Fitting an antibody to an acidic, helical site on a carrier domain

A protein surface that mixes carboxylates with aliphatic side chains poses a double problem. Covering its nonpolar groups is favorable, but doing so can strip water from the charges beside them. The target here, a carrier domain-containing protein from Actinomycetes, presented such a surface, mostly on helices, to an antibody Fv. Nothing was measured: every structure and outcome described came from a structure prediction model.

Target sequence: MTSTQSTHSEVFTVVREVVSDILPEVTDIPGHKHLKDLGADSVDRVEIILALMDHFGVQAPMSDFSAVPDVDRLVAFLAERSTR

Starting antibody: VH: QVQLTESGPGLVAPSQSLSITCTVSGFPFYISELHWVRQPPGKGLEWLVVILSGGTTHYNSALKSRLSISKDNSKSQVFLKMNSLQTDDTAMYYCARTSRMGYWGQGTTLTVSS VL: DIELTQSPATLSVTPGDSVSLSCRASQSVDNLLHWYQQKSHESPRLLIKYASYRLSGIPSRFSGSGSGTDFTLSINSVETEDFGMYFCQQLYSSPKTFGGGTKLEIK

This is the structural model for those sequences.
């Protein structure tokens, strides 16, 4: 039956767009890399995470993202909690 | 390359409605939150409303009964409507992207006068 | 809604003076606060994001500090191009409200 969770593919597409917007020099976003390994400093990470939470209607403290080790796990975290 | 362009009627009579459009290019519209902010002549910025990328809206509570916001992702446009205009609604109206905020439109002037 | 109170409302200074502009939030916004400059007849321009991160192209005489509820924008040795309005904005929660502004004007 219908789920409110977004698919991994749909979430990854949005993550790619947000990362490319904030880090325009990044052309490839491998799922196994952490955002810092793509060149995101701490301010860039805050901006990326805030944009993604707003998009997916996720309400979580920023600290919940500190243990997320790479883009694939970020996508899973968002997909599980998405209200869209 | 990033552009936000407001367009509106310029001059309206009291009691009429405002309808203004923000057209966006140079960044991914569907993942962006967009705000409307106004500035009466010689005064500060008054935040009006935001539409989040997922469609959720939040309004300035003092103006909520007169405002509505919507968007069209296929056209990269955000729309502001304000009803029951009075002369003190005269202001410059801006659309802006606040989460990475260096992106403001040039604004569109609304004058409410009989 | 989170209210931001800016003080003073007006600062009258001579070029070369150093100034501090205050923004106080009605509740903690962590470091999620931006500072804008607006010159006459222009749209606002982002100077400082997240309390202390100065954007590329912004002169080093601008700096931001603070966290929680109390924030300061400092301008070391004001230049004539710096006169105008300064606004803070919180990004902690929607609606992402603005302060009322501080006018920096020539004495």
């Amino acid at each position: 039956m219908t789920s409110t969770q977004s698919t991994h593919s749909e979430v990854f597409t949005v993550v790619r767009e947000v990362v490319s917007d904030i880090l325009p020099e990044v052309t490839d976003i491998p799922g196994h890399k952490h955002l810092k390994d793509l060149g995101a400093d701490s301010v860039d990470r805050v901006e990326i995470i805030l944009a993604l939470m707003d998009h997916f209607g996720v309400q979580a403290p920023m600290s919940d993202f500190s243990a997320v080790p790479d883009v694939d796990r970020l996508v899973a975290f968002l997909a599980e909690r998405s209200t869209r | 390359q990033v552009q936000l362009t407001e367009s509106g009627p310029g001059l309206v009579a009291p009691s009429q409605s405002l309808s203004i459009t923000c057209t966006v290019s140079g960044f991914p519209f569907y993942i962006s939150e967009l705000h409307w902010v106004r500035q009466p002549p010689g005064k500060g910025l008054e935040w009006l409303v935001v539409i989040l990328s997922g469609g959720t809206t939040h309004y300035n509570s003092a103006l909520k009964s007169r405002l509505s916001i919507s968007k069209d992702n296929s056209k990269s446009q955000v729309f502001l409507k304000m009803n029951s205009l009075q002369t003190d609604d005269t202001a410059m109206y801006y659309c802006a992207r606040t989460s990475r905020m260096g992106y403001w439109g040039q604004g569109t002037t609304l004058t409410v006068s009989s | 809604d989170i209210e931001l109170t800016q003080s003073p409302a007006t600062l009258s200074v001579t070029p070369g003076d150093s100034v501090s502009l205050s923004c106080r939030a009605s509740q903690s916004v962590d470091n999620l606060l931006h500072w804008y400059q607006q010159k006459s007849h222009e749209s606002p321009r982002l100077l400082i994001k997240y309390a202390s991160y100065r954007l590329s192209g912004i002169p080093s005489r601008f700096s931001g500090s603070g966290s929680g509820t109390d924030f300061t924008l400092s301008i070391n040795s004001v230049e004539t191009e710096d006169f105008g309005m300064y606004f803070c904005q919180q990004l902690y929660s929607s609606p992402k409200t603005f302060g009322g502004g501080t006018k920096l004007e020539i004495k």

Residues are numbered sequentially along each chain, not by an antibody convention. In the starting model, heavy-chain Arg97 and Arg100 formed salt bridges with target Asp21, light-chain Lys49 with target Glu47, and light-chain Lys96 with target Asp54. Each trial was made from, and compared with, the best design so far, called the current lead.

In trial 1, arginine in place of heavy-chain Tyr30, tryptophan in place of heavy-chain Thr56, methionine in place of light-chain Tyr53 and histidine in place of light-chain Lys96 gave looser predicted binding. The original residues had engaged target His55, Arg84, Val43 and Asp54, respectively. The variant could not be placed reliably on the target, so its contacts were unknown and no single substitution could be blamed.

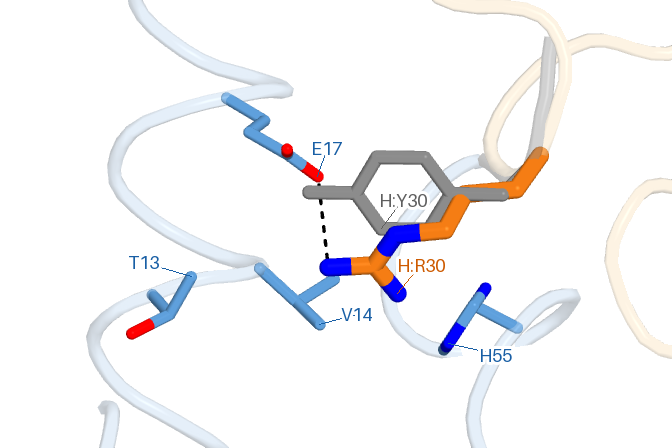
Arginine in place of heavy-chain Tyr30 near target Glu17 and His55, with the old side chain in gray, the new in orange and target residues in blue. Here and below, any dashes link polar atoms that lie close in one sampled model; a bond that most other predictions lack is treated as absent in the text.

The trial 2 variant, with methionine in place of light-chain Asn31, was predicted to bind about as well as the current lead. Asparagine had made no consistent contact, whereas methionine lay against target Val46. This added nonpolar contact apparently counted for little, and the substitution was not kept.

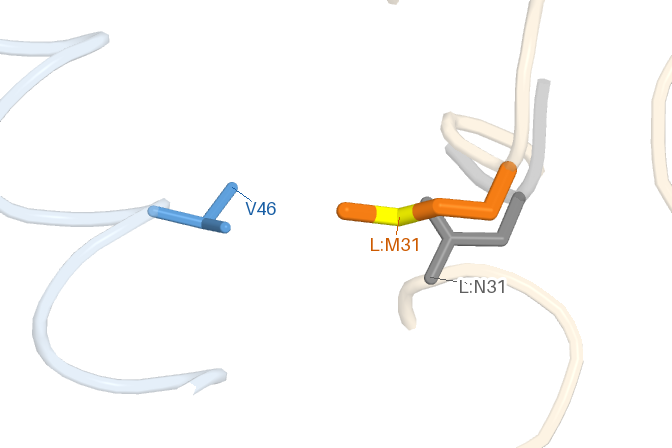
Methionine in place of light-chain Asn31, with target Val46.

With isoleucine in place of light-chain Lys96 in trial 3, the modelled complex seemed just as tightly bound. The salt bridge to target Asp54 disappeared, and isoleucine formed no lasting contact instead. The ion pair may have repaid little more than the cost of desolvating its charges. Lysine stayed.

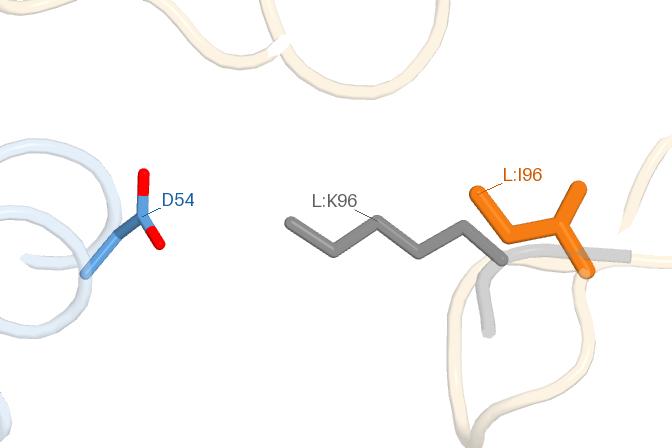
Isoleucine in place of light-chain Lys96, with target Asp54.

Trial 4 introduced tyrosine in place of heavy-chain Ile31, valine in place of heavy-chain Arg100, threonine in place of light-chain Leu32 and leucine in place of light-chain Tyr50, and predicted binding became far looser. The old side chains had supplied a salt bridge to target Asp21 and covered much of the target's aliphatic surface, including Val18, Ile22, Val43, Val46 and Leu50. Disturbing them together plausibly cost too much, but the new complex was too uncertain to show how.

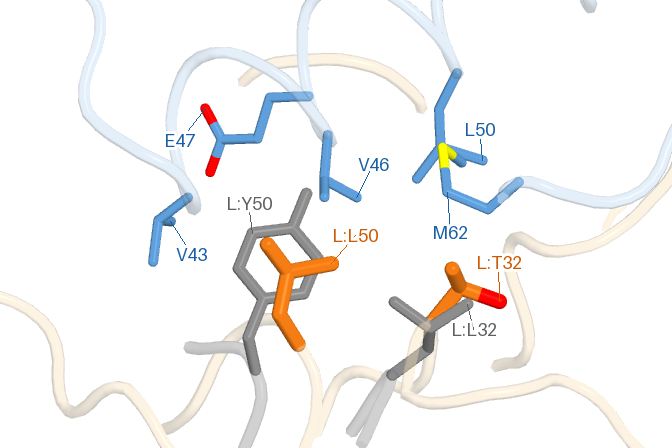
Leucine in place of light-chain Tyr50 and threonine in place of light-chain Leu32, with target Val43, Val46, Glu47 and Leu50.

The trial 5 variant, with glutamine in place of light-chain Tyr50, was expected to bind about equally well. The aromatic ring had rested against target Val43, Val46, Glu47 and Leu50. Glutamine kept the valine contacts and hydrogen-bonded to the backbone of target Val43, which may have compensated for its smaller surface. The current lead kept tyrosine.

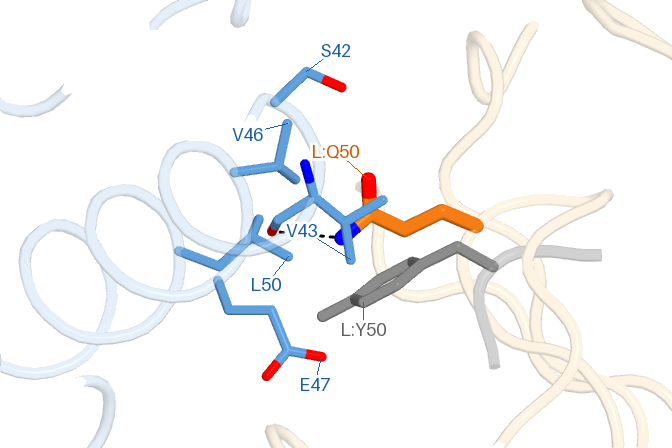
Glutamine in place of light-chain Tyr50, with target Val43, Val46, Glu47 and Leu50.

With arginine in place of light-chain Lys96 in trial 6, the computed complex appeared as tightly bound as before. The guanidinium group paired with target Asp54 as the ammonium group had done. Exchanging one cation for another brought no evident advantage, and arginine was not adopted.

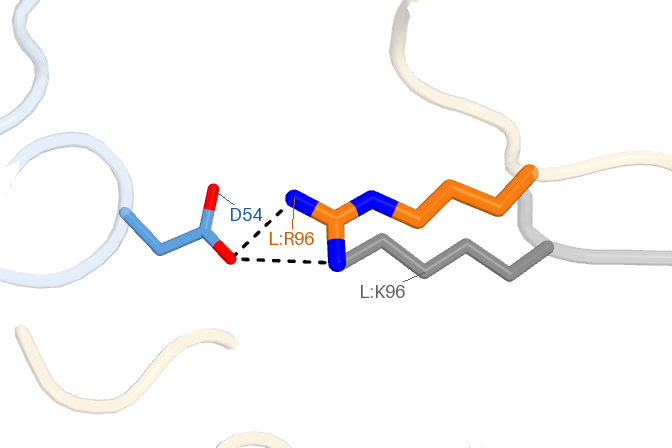
Arginine in place of light-chain Lys96, with target Asp54.

When trial 7 introduced tyrosine in place of light-chain Lys96, predicted binding held steady. The bridge to target Asp54 was lost and tyrosine made no persistent contact, but the interface shifted elsewhere. Light-chain Tyr50 and Tyr53 gained hydrogen bonds to target Glu47 and Asp41, respectively, and heavy-chain Glu33 no longer sat close to target Asp54. Heavy-chain Arg100, however, lost its hold on target Asp21 and Ile22. These changes seemed to cancel, and the current lead stood.

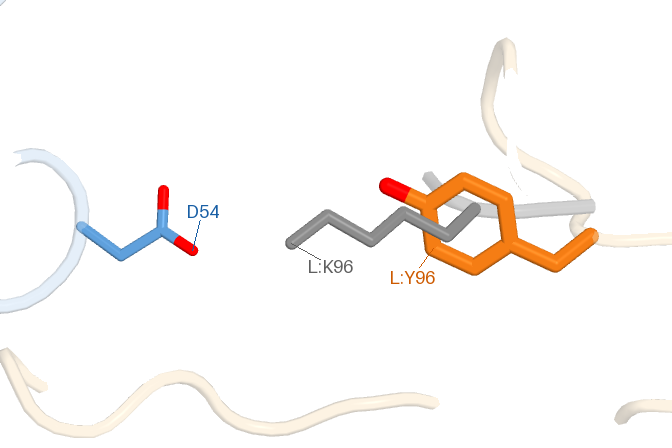
Tyrosine in place of light-chain Lys96, with target Asp54.

The trial 8 variant, with valine in place of heavy-chain Pro28, bound about as well in the prediction. Both small nonpolar residues lay against target Asp21, and neither side chain could hydrogen-bond to it. Heavy-chain Ile31 lost contact with target Glu17 at no apparent cost. Proline was retained.

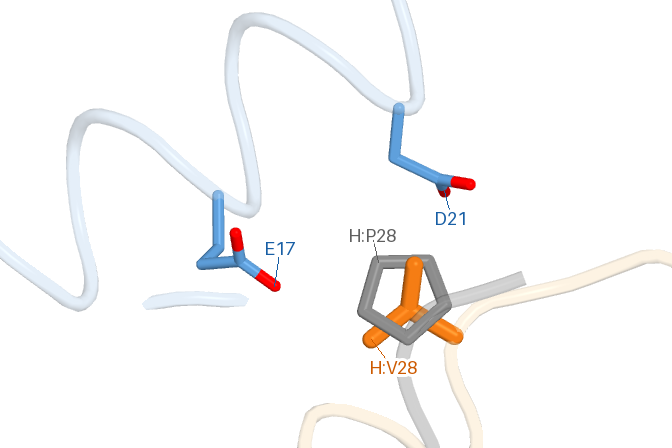
Valine in place of heavy-chain Pro28, with target Glu17 and Asp21.

With lysine in place of light-chain Tyr50 in trial 9, the modelled complex seemed more loosely bound. A cation might have looked suitable beside target Glu47, but tyrosine had also covered target Val43, Val46 and Leu50. A charge may have been poorly accommodated among those nonpolar groups, although no dependable binding geometry emerged to confirm this.

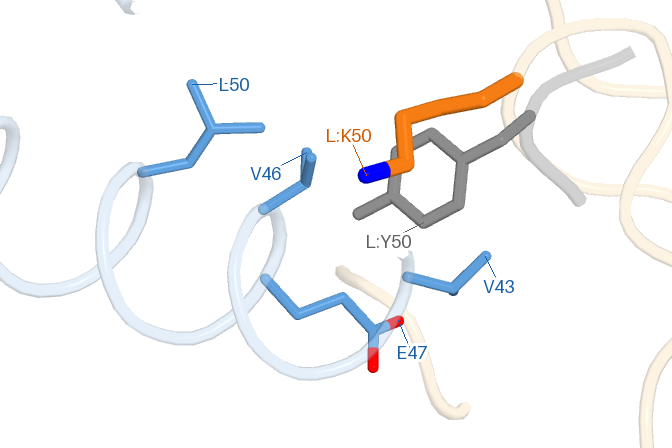
Lysine in place of light-chain Tyr50, laid onto the earlier design's pose, with target Val43, Val46, Glu47 and Leu50.

Introducing alanine in place of heavy-chain Ser99 in trial 10 left predicted binding about the same. Serine had only grazed target Glu47, and alanine made no regular contact. The bridge between light-chain Lys96 and target Asp54 also lapsed, again suggesting that it was dispensable. The starting antibody remained the current lead.

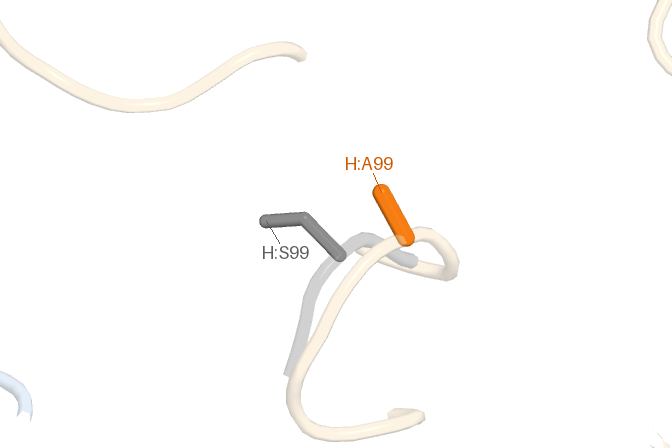
Alanine in place of heavy-chain Ser99, with no target residue near enough to draw.

The trial 11 variant, with serine in place of heavy-chain Glu33, was predicted to bind the target better. Glutamate had held a negative charge close to target Asp54, whereas the short, neutral serine hydrogen-bonded to that residue. Turning a repulsion into an attraction probably explained the gain, which came although heavy-chain Arg100 lost contact with target Glu47. This variant became the current lead.

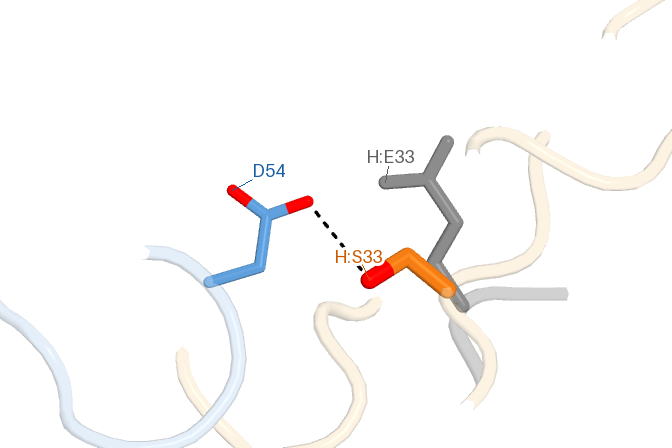
Serine in place of heavy-chain Glu33, with target Asp54.

With tyrosine in place of light-chain Lys96 in trial 12, now alongside heavy-chain Ser33, the computed complex seemed more tightly bound. Lysine had no stable target contact in this background, and neither did tyrosine, but heavy-chain Tyr30 gained a backbone hydrogen bond with target His55. The benefit was presumably indirect, since contacts at the substituted position did not explain it. A substitution that had been neutral in trial 7 thus helped in a new setting, and it was carried forward.

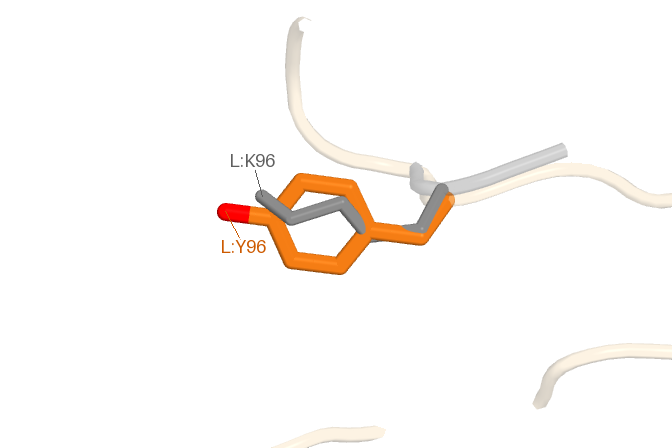
Tyrosine in place of light-chain Lys96, with no target residue near enough to draw.

When trial 13 introduced valine in place of light-chain Tyr50, predicted binding became far looser. In the current lead, tyrosine lay across target Val43, Val46 and Glu47 and hydrogen-bonded to the glutamate. Valine reached only target Val43. Together with the earlier glutamine and lysine results, this suggested that the position needed both reach and an uncharged polar end. Tyrosine stayed.

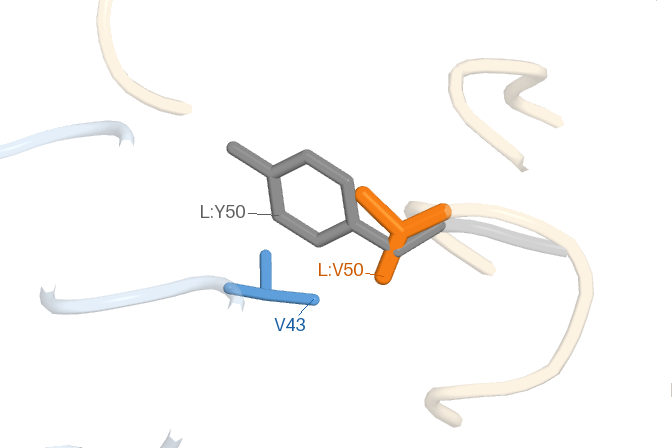
Valine in place of light-chain Tyr50, with the old binder laid onto the new pose beside target Val43.

The trial 14 variant, with serine in place of heavy-chain Pro28, methionine in place of heavy-chain Leu34, methionine in place of light-chain Asn31 and phenylalanine in place of light-chain Leu32, was expected to bind better. Where proline had touched target Asp21, serine met target Glu17 and hydrogen-bonded to it. Phenylalanine brushed target Val46 and Leu50, whereas leucine by then had no firm contact. Neither methionine engaged the target consistently, nor had the residues they replaced. Heavy-chain Tyr30 lost contact with target Glu17 but gained a hydrogen bond to target His55, and heavy-chain Ile31 reached target Asp21. The new hydrogen bonds may have helped, but no substitution could be credited alone. All four entered the current lead.

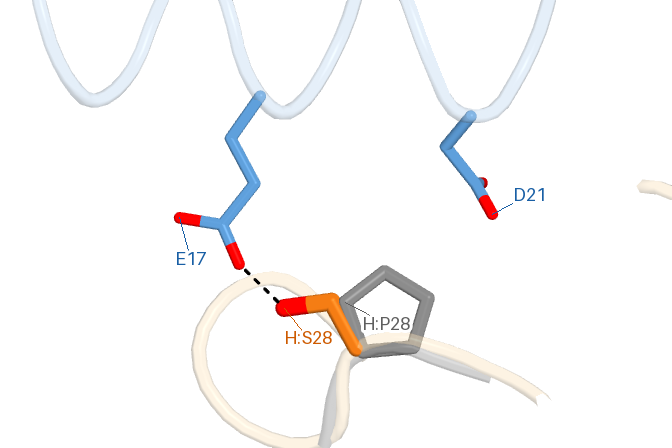
Serine in place of heavy-chain Pro28, with target Glu17 and Asp21.

With alanine in place of light-chain Tyr92 in trial 15, the modelled complex seemed just as tightly bound. Neither side chain kept in contact with the target. Heavy-chain Gly54 and Thr56 gained hydrogen bonds to target Arg84, which perhaps added little because terminal residues are often mobile and well solvated. Alanine was not kept.

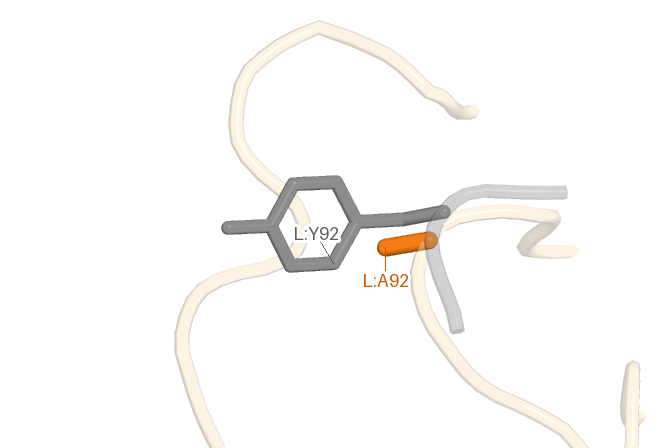
Alanine in place of light-chain Tyr92, with no target residue near enough to draw.

Introducing glutamine in place of heavy-chain Arg100 in trial 16 left predicted binding steady. Arginine had formed a salt bridge with target Asp21 and leaned against target Ile22 and Glu47, while glutamine merely skimmed the glutamate. The contacts did not explain this tolerance, though heavy-chain Arg97 may have sufficed as a partner for the aspartate. The current lead kept arginine.

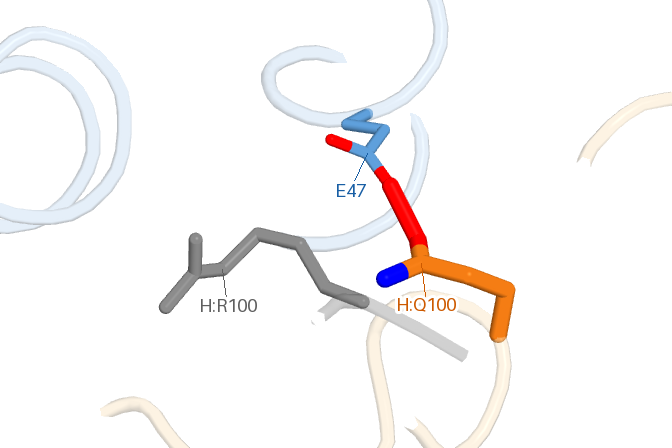
Glutamine in place of heavy-chain Arg100, with the old binder laid onto the new pose beside target Glu47.

The trial 17 variant, with leucine in place of heavy-chain Tyr30, phenylalanine in place of heavy-chain Ser53, threonine in place of heavy-chain Ser99 and phenylalanine in place of light-chain Tyr53, was predicted to bind far worse. Heavy-chain Tyr30 and Ser53 had both hydrogen-bonded to target His55, and the tyrosine also to target Arg84. The other replaced residues had touched target Glu47 faintly and target Val43. Losing the hydroxyls around the histidine was a plausible cause, but the variant's placement was unreliable and the substitutions were not tested separately.

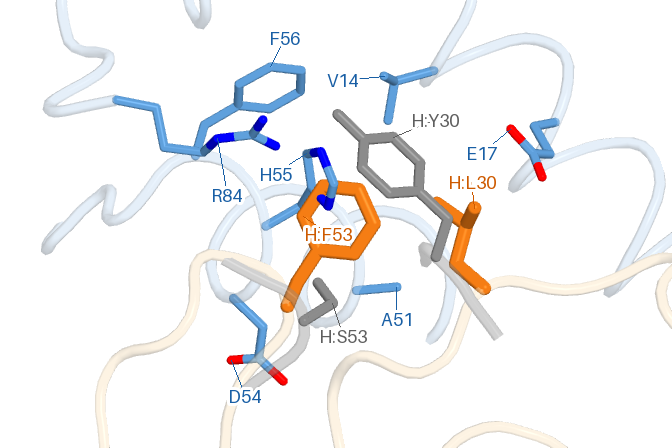
Phenylalanine in place of heavy-chain Ser53 and leucine in place of heavy-chain Tyr30, laid onto the earlier design's pose, with target Glu17, Asp54, His55 and Arg84.

The best design overall was that of trial 14, which had a confidently modelled interface and was predicted to bind far better than the starting antibody. It carried heavy-chain Ser28, Ser33 and Met34, and light-chain Met31, Phe32 and Tyr96.

Final antibody: VH: QVQLTESGPGLVAPSQSLSITCTVSGFSFYISSMHWVRQPPGKGLEWLVVILSGGTTHYNSALKSRLSISKDNSKSQVFLKMNSLQTDDTAMYYCARTSRMGYWGQGTTLTVSS VL: DIELTQSPATLSVTPGDSVSLSCRASQSVDMFLHWYQQKSHESPRLLIKYASYRLSGIPSRFSGSGSGTDFTLSINSVETEDFGMYFCQQLYSSPYTFGGGTKLEIK

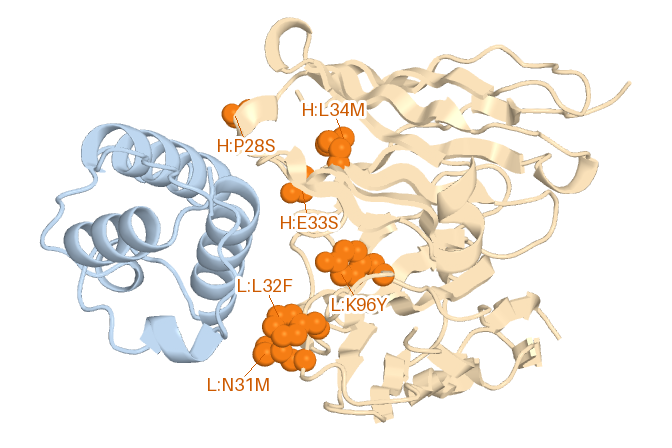
The whole final complex, with the target in pale blue, the binder in pale orange and side chains that differ from the start as orange spheres.

The predictions favored neutral hydrogen-bonding side chains at much of this acidic site. Heavy-chain Ser33 opposite target Asp54 was the clearest case. The best model also set heavy-chain Ser28 against target Glu17, and heavy-chain Tyr30 and Ser53 around target His55. Light-chain position 50 called for a long, uncharged side chain with a polar end, tyrosine or glutamine, over target Val43 and Val46, while heavy-chain Ile31 and light-chain Tyr53 covered further nonpolar surface. Heavy-chain Arg97 and light-chain Lys49 supplied countercharges for target Asp21 and Glu47, though neither was varied.

Not every salt bridge was needed: heavy-chain Arg100 tolerated glutamine, and tyrosine was preferred to lysine at light-chain position 96 once heavy-chain Ser33 was present. The predictions disfavored a carboxylate facing target Asp54, a short nonpolar or positively charged side chain at light-chain position 50, and the replacement of several established contact residues at once.